User: The target is the N,N-dimethylformamidase beta subunit family domain-containing protein from Hyalangium.

Target sequence: MRFVSAPEPRAREASLQGDPSWRKGRPASPGELHVSSSTQAARPGEHISVEVSARESAVVRAEVFRLGVYGGSGAAKVWSSEPITVSAQARCARAACPARQSFSFEISRDWEPGLYLVKVTRLDGLRSFTSLVVKERPPEEPRS

Starting nanobody, numbered sequentially: EVQLVESGGGLVQAGGSLRLSCVASGISYNLDFMAWYRQPPGNERDWVATIIKGNTVYADSVKGRFTVSRDNAKNTLYLQMNSLEPEDTATYYCWDVLRDIWGQGTLVTVSS

Predicted starting complex, target first:
């Protein structure tokens, strides 16, 4: 229910259509398909690098959703990729694993603050995801 | 059949603390992707905090004051709320994100 007697703060969910498809797919076990991002929190305007590791070489699609109520859908899609070819999981040294980028996206300035899900789905329906917090831009906070 | 039941709400003065519980009834339950949302009177249900694969994340409005934890042996998710403000007044819901199961909510009222 929405009150209409005064201008409200910008409604975080009002401009996006809910998309329940974020739940679809079979969850990957450890090692089958893994998604990680370069950071767990970011602000509008930042670029996010995402690494996808897979047991076998595969083609995947990536989608980003903002989580919320969305009329019962639980999320709204804000971005999607073209198909991405990923190589079999690369082995890493015990002391360090080099950062690898399978794809990237920019956090648009019109993405509302909140919790987001970065979902990767293999063509046969196997999926994995990771989360990302999009922070509010501080009002008039300069970066020098 | 799985149900989520929140408890621990009540009336508290500003500056006070409450601990909310969300108990998953039924079978042994995976609490790997759970969230707390709140609905202030007359407003939309807003995100508060999430735990995913042991990692916790918080909305800016509650960061530093609220803490999510879980006890898998008791199938219970907790929300510790400290330094409560009148703006925290809301019905608090837990959400099993992947199963799309919401609890019935517990009311928290913070008086000034």
């Amino acid at each position: 229910m929405r009150f209409v007697s005064a201008p409200e703060p910008r409604a975080r969910e009002a401009s996006l259509q809910g998309d329940p498809s974020w739940r679809k797919g079979r969850p990957a076990s450890p090692g089958e398909l893994h998604v990680s991002s370069s950071t767990q929190a970011a602000r509008p305007g930042e670029h996010i690098s995402v690494e996808v590791s897979a047991r076998e070489s595969a083609v995947v699609r990536a989608e980003v959703f903002r989580l919320g109520v969305y009329g019962g859908s639980g999320a709204a899609k804000v971005w999607s990729s073209e198909p991405i070819t990923v190589s079999a999981q690369a082995r890493c040294a015990r002391a360090a694993c080099p950062a690898r980028q399978s794809f990237s996206f920019e956090i648009s300035r019109d993405w509302e603050p909140g919790l987001y899900l970065v979902k990767v789905t293999r063509l046969d329906g196997l999926r994995s995801f990771t989360s990302l917090v999009v922070k509010e831009r501080p009002p008039e906070e300069p970066r020098s | 059949e799985v149900q989520l039941v929140e408890s621990g709400g009540g009336l508290v003065q500003a500056g006070g603390s409450l601990r909310l519980s969300c108990v998953a009834s039924g079978i042994s339950y995976n609490l790997d992707f759970m969230a707390w949302y709140r609905q202030p009177p007359g407003n939309e249900r807003d995100w508060v905090a999430t735990i995913i694969k042991g990692n916790t994340v918080y909305a800016d409005s509650v960061k530093g004051r609220f803490t999510v934890s879980r006890d898998n042996a008791k199938n219970t998710l907790y929300l510790q709320m400290n330094s409560l403000e009148p703006e925290d007044t809301a019905t608090y819901y837990c959400w099993d994100v992947l199963r799309d199961i919401w609890g019935q909510g517990t009311l928290v009222t913070v008086s000034s």

Reply: Nothing here is measured: all structures and effects on binding are a model's predictions.

User: What does the first trial, T50M/D100Y, do?

Reply: Predicted affinity increases greatly, and this becomes the running best. In CDR2, M50 rests against target L115, as threonine did. In CDR3, Y100 gives up aspartate's salt bridge to target R23 but still lies against that residue, reaches G72 and G74, and hydrogen-bonds to the G72 backbone. Engaging this glycine-rich loop may help, though the swaps share the credit.

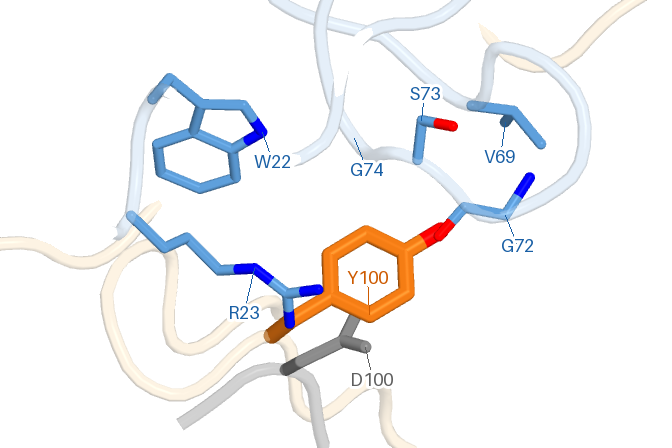
D100Y near target R23, G72 and G74, with the old side chain gray, the new one orange and target residues blue. In every panel, a dashed line is a polar contact in that particular model; the description keeps to bonds found in a majority of the models.

User: How does N55D/L98D fare?

Reply: The pair is computed to be highly unfavorable. CDR2's N55 only grazed target Q40, and D55 finds no lasting partner. In CDR3, L98 lay against target F129, whereas D98 merely brushes R23 and R127. Trading a hydrophobic contact for a charge without a salt bridge may be the cost.

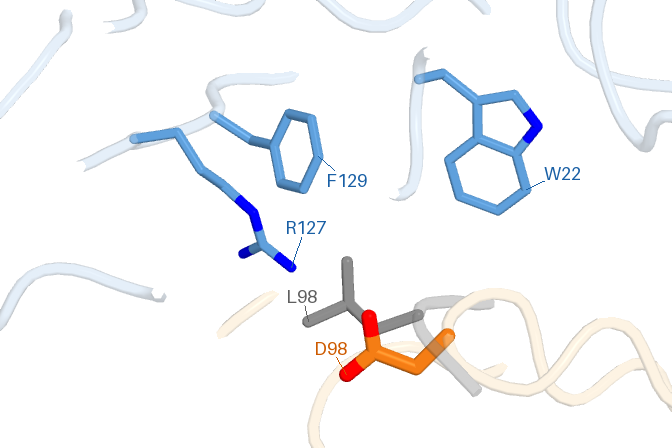
L98D with target W22, R127 and F129.

User: And W95L/Y100V?

Reply: These CDR3 swaps are predicted to be severely damaging, and the model cannot place the nanobody reliably. W95 covered target L67 and G74, while Y100 bonded to the target's G72 backbone. Leucine offers less surface and valine has no side-chain hydrogen bond, so either could be responsible.

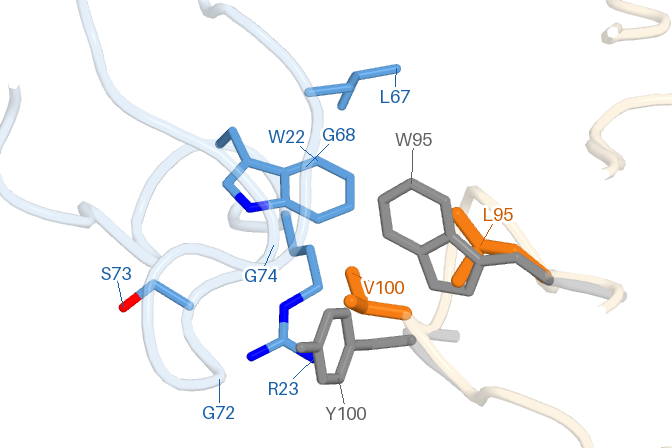
W95L/Y100V overlaid on the running best, beside target L67, G72 and G74.

User: What happens with F33Y/L98Q?

Reply: Predicted affinity decreases sharply, with no dependable binding arrangement. CDR1's F33 lightly touched target F129, and binder L98 leaned on the same ring. Both swaps add polar groups, which may suit this hydrophobic spot poorly.

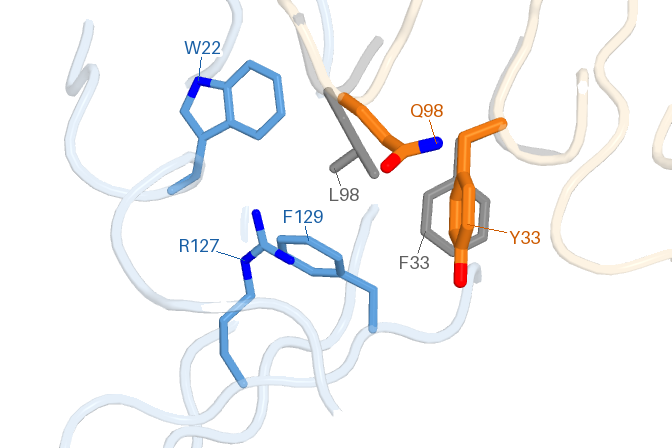
F33Y/L98Q overlaid on the running best, near target W22, R127 and F129.

User: What about V97I alone?

Reply: It is computed to be strongly unfavorable. In CDR3, V97 sat against target W22 and L67; with isoleucine, the placement of the whole nanobody becomes uncertain. The swap adds just one methylene, which suggests very little spare room.

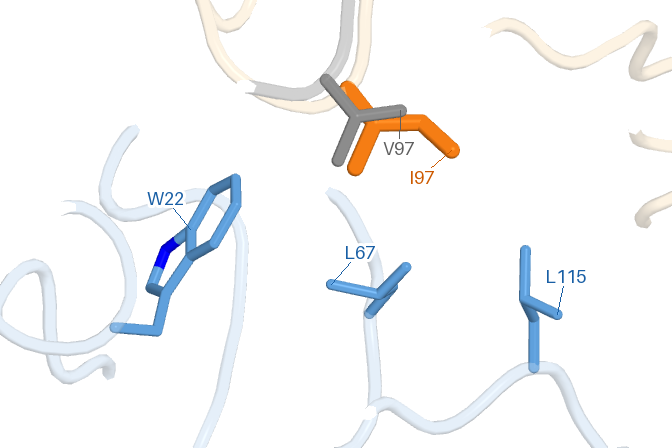
V97I beside target W22, L67 and L115.

User: How does Y100S compare?

Reply: Predicted affinity decreases, plainly but not drastically. S100 touches target R23 and hydrogen-bonds to it, but loses tyrosine's contacts with G72 and G74, including the backbone bond. Serine is probably too short to reach that loop.

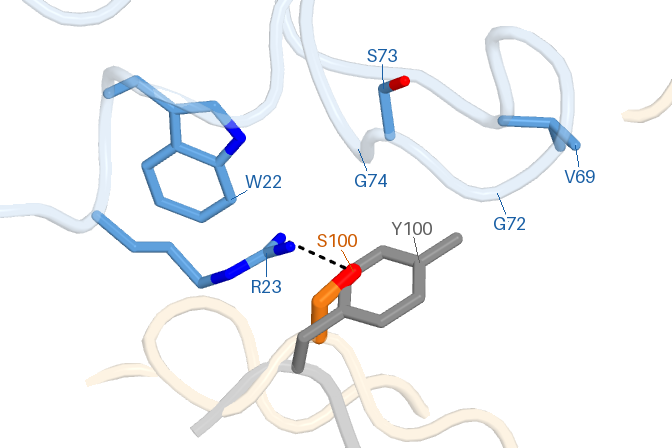
Y100S with target R23, G72 and G74.

User: What comes of F33L/M50F?

Reply: The combination is predicted to be very damaging. L33 loses even phenylalanine's light touch on target F129. F50 still meets target L115, while framework E44 parts from target R10. A rigid ring may fit less well than flexible methionine, but these small contact changes do not fully explain the drop.

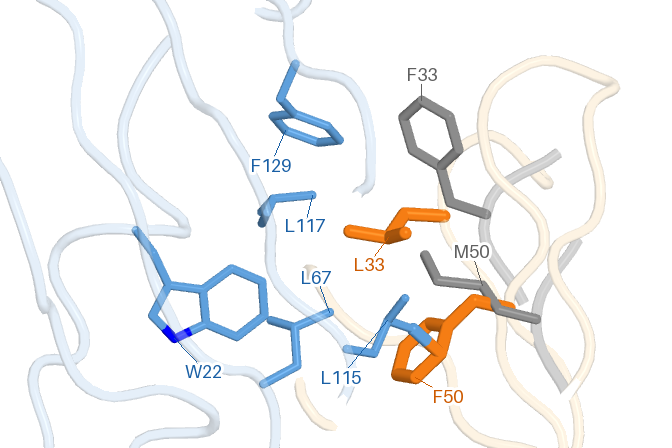
F33L/M50F near target L115, L117 and F129.

User: And M50K/Y100I?

Reply: Predicted affinity decreases steeply, and no trustworthy arrangement emerges. Lysine brings a charge where methionine met the target's hydrophobic L115, and isoleucine cannot make tyrosine's bond to target G72. Either could hurt.

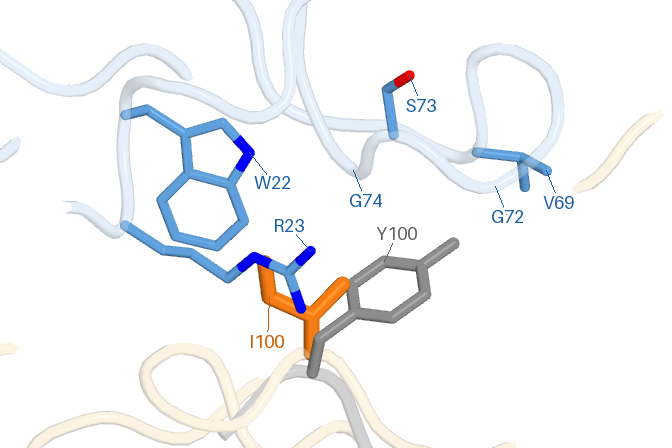
Y100I overlaid on the running best, beside target R23, G72 and G74.

User: What does Y100N do?

Reply: It is predicted to be highly advantageous and becomes the running best, which now carries M50 and N100. Asparagine keeps the contact with target R23 and the bond to the G72 backbone, while letting go of G74. Elsewhere, binder V57 leaves target V133 and binder V97 leaves target L67, but a like-charge approach between binder K63 and target K135 also disappears. A compact amide may make the backbone bond more comfortably than a bulky ring, though the contacts alone do not explain so large a gain.

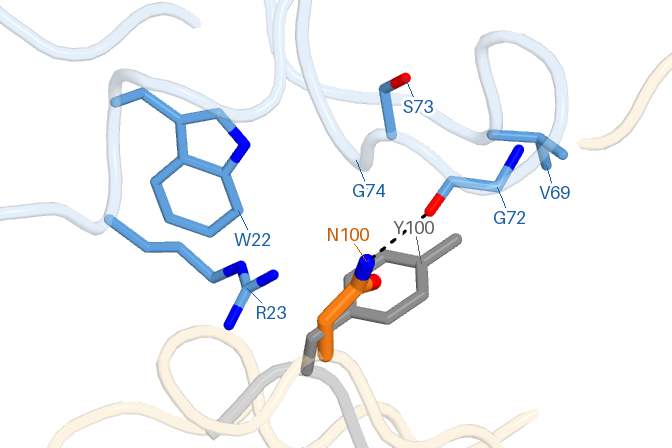
Y100N with target W22, R23, G72 and G74.

User: How about I52L/V57L?

Reply: This CDR2 pair is computed to be clearly favorable, and both swaps join the running best. L52 skims target F129 and S131, as isoleucine did, but no longer L117. L57 keeps valine's contact with target Q40 and also reaches V133, while binder W95 picks up target W22. The longer reach at 57 is a plausible cause, but neither swap is tried alone.

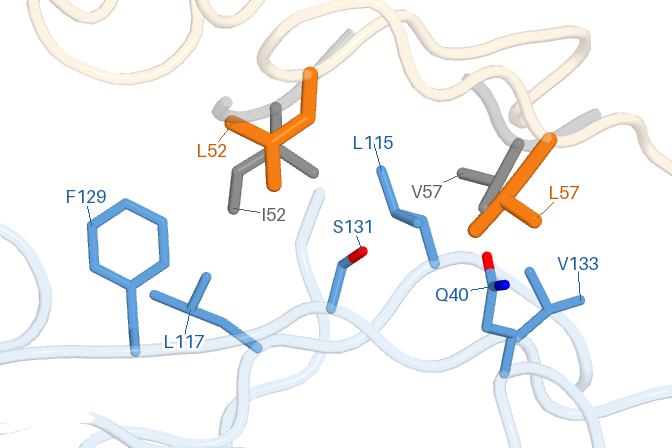
I52L/V57L near target Q40, F129, S131 and V133.

User: What is the result of N55F/L57F?

Reply: Predicted affinity decreases a great deal. N55 hydrogen-bonded to target Q40 in the running best, whereas F55 has no consistent contact. F57 stays on target Q40 but loses V133. Together, the rings seem to loosen CDR2's hold on this patch.

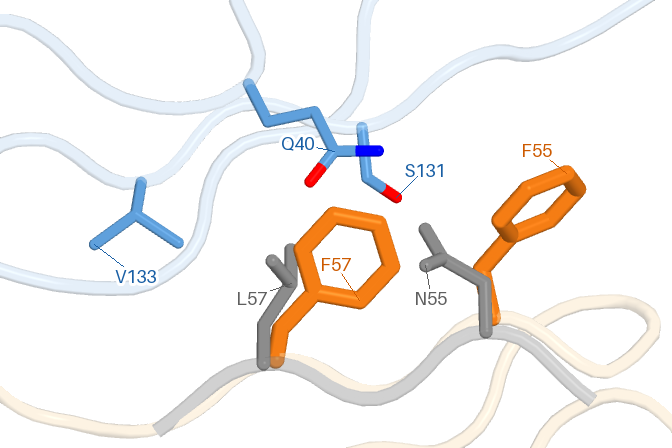
N55F/L57F beside target Q40, S131 and V133.

User: And M50I/V97W?

Reply: These swaps are predicted to be badly damaging, leaving the nanobody's position unresolved. M50 lay against target L115, and V97 against target W22. Tryptophan probably overfills a site that already disfavors isoleucine, though the branched side chain at 50 may contribute.

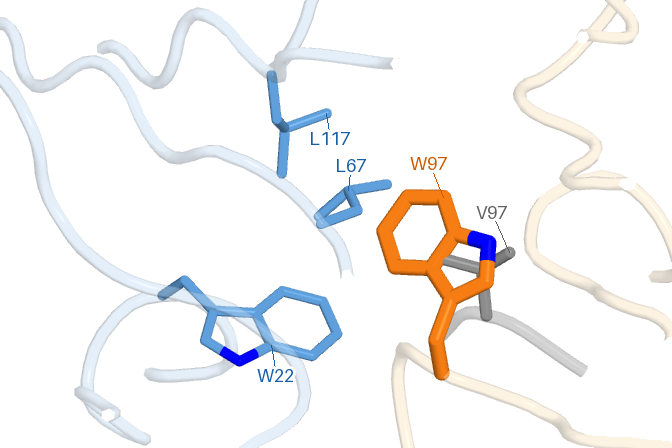
V97W with target W22, L67 and L117.

User: What does F33W/N55Y change?

Reply: The pair is predicted to be tolerated, with no clear gain, so the running best stands. F33 contacted target L117 and F129; W33 adds L67, L115 and S131. Y55 lies against target Q40 but lacks asparagine's hydrogen bond. The effects may cancel, or both may be small.

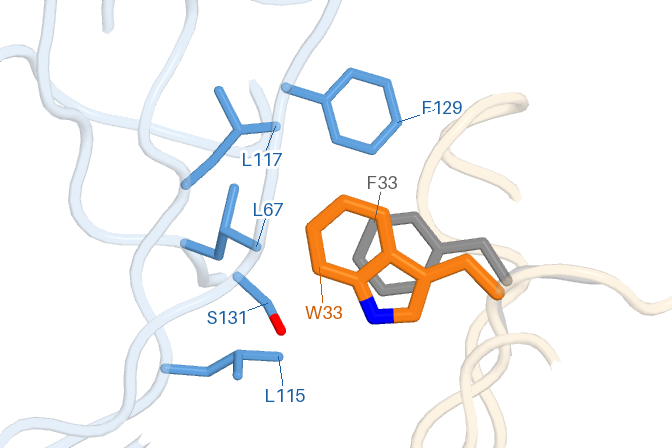
F33W among target L67, L115, L117, F129 and S131.

User: How does V97A/N100M do?

Reply: It is computed to be very unfavorable. A97 still touches target W22, with a smaller side chain. M100 keeps asparagine's contacts with target W22 and R23 and adds S73, but loses the G72 backbone bond. Framework W47 also leaves target G114. The missing bond is a likely factor, though thinner packing at 97 could matter too.

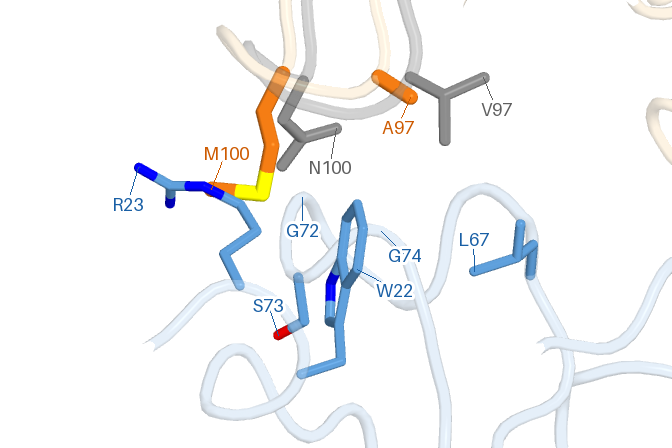
V97A/N100M near target W22, R23, G72 and S73.

User: And L52F?

Reply: Predicted affinity is essentially unchanged, and the swap is not kept. Leucine only skimmed target F129 and S131, whereas phenylalanine settles against both and T130. More contact here brings no evident benefit.

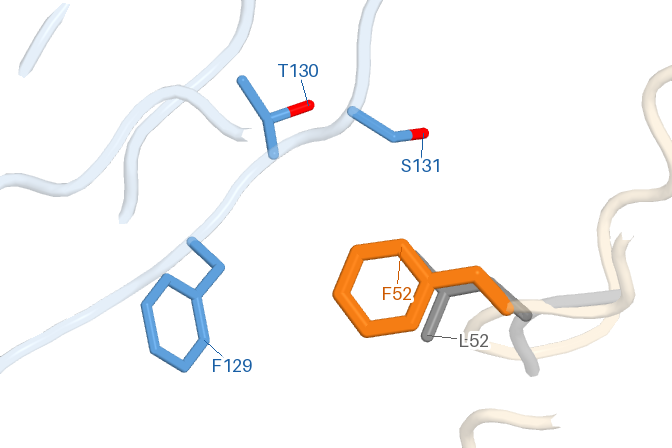
L52F beside target F129, T130 and S131.

User: Which design comes out best overall, and what does this target want?

Reply: The best carries T50M/I52L/V57L/D100N. Its predicted affinity is far above the start's, and its interface is modelled with confidence.

Final sequence: EVQLVESGGGLVQAGGSLRLSCVASGISYNLDFMAWYRQPPGNERDWVAMILKGNTLYADSVKGRFTVSRDNAKNTLYLQMNSLEPEDTATYYCWDVLRNIWGQGTLVTVSS

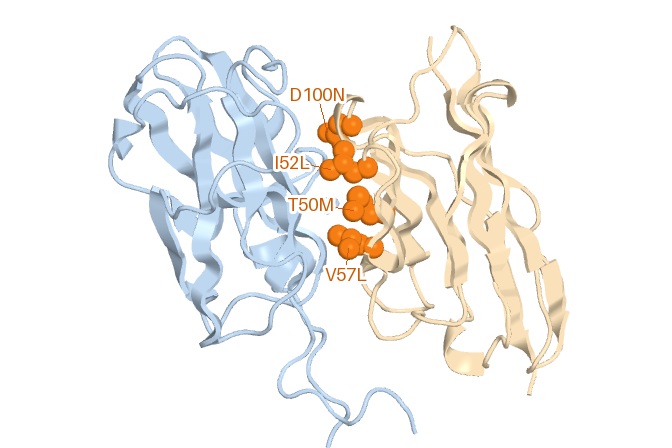
The final complex, with the target pale blue, the binder pale orange and side chains that differ from the start as orange spheres.

In CDR3, the predictions favor a side chain at 100 that lies against target R23 and hydrogen-bonds to the G72 backbone, with asparagine well ahead of tyrosine and serine behind both. They favor valine at 97, against target W22, where even isoleucine seems too large. They also support keeping binder W95 on target W22, L67 and G74, and binder L98 on target F129, though those positions change only in pairs.

Elsewhere, the favored binder residues are F33 on target L117 and F129, M50 on L115, N55 bonded to Q40, and L57 on Q40 and V133. Position 52 accepts leucine or phenylalanine. The unchanged framework also contributes: Y37, R45 and W102 meet the target's stretch from L67 to V69, W47 covers target G114, L115 and V133, and D60 forms a salt bridge with target K135.

On the more tentative evidence of paired swaps, the predictions argue against charged or polar side chains at binder positions 50 and 98, purely hydrophobic ones at 100, and phenylalanine at both 55 and 57. They favor close fit and well-placed hydrogen bonds over added bulk.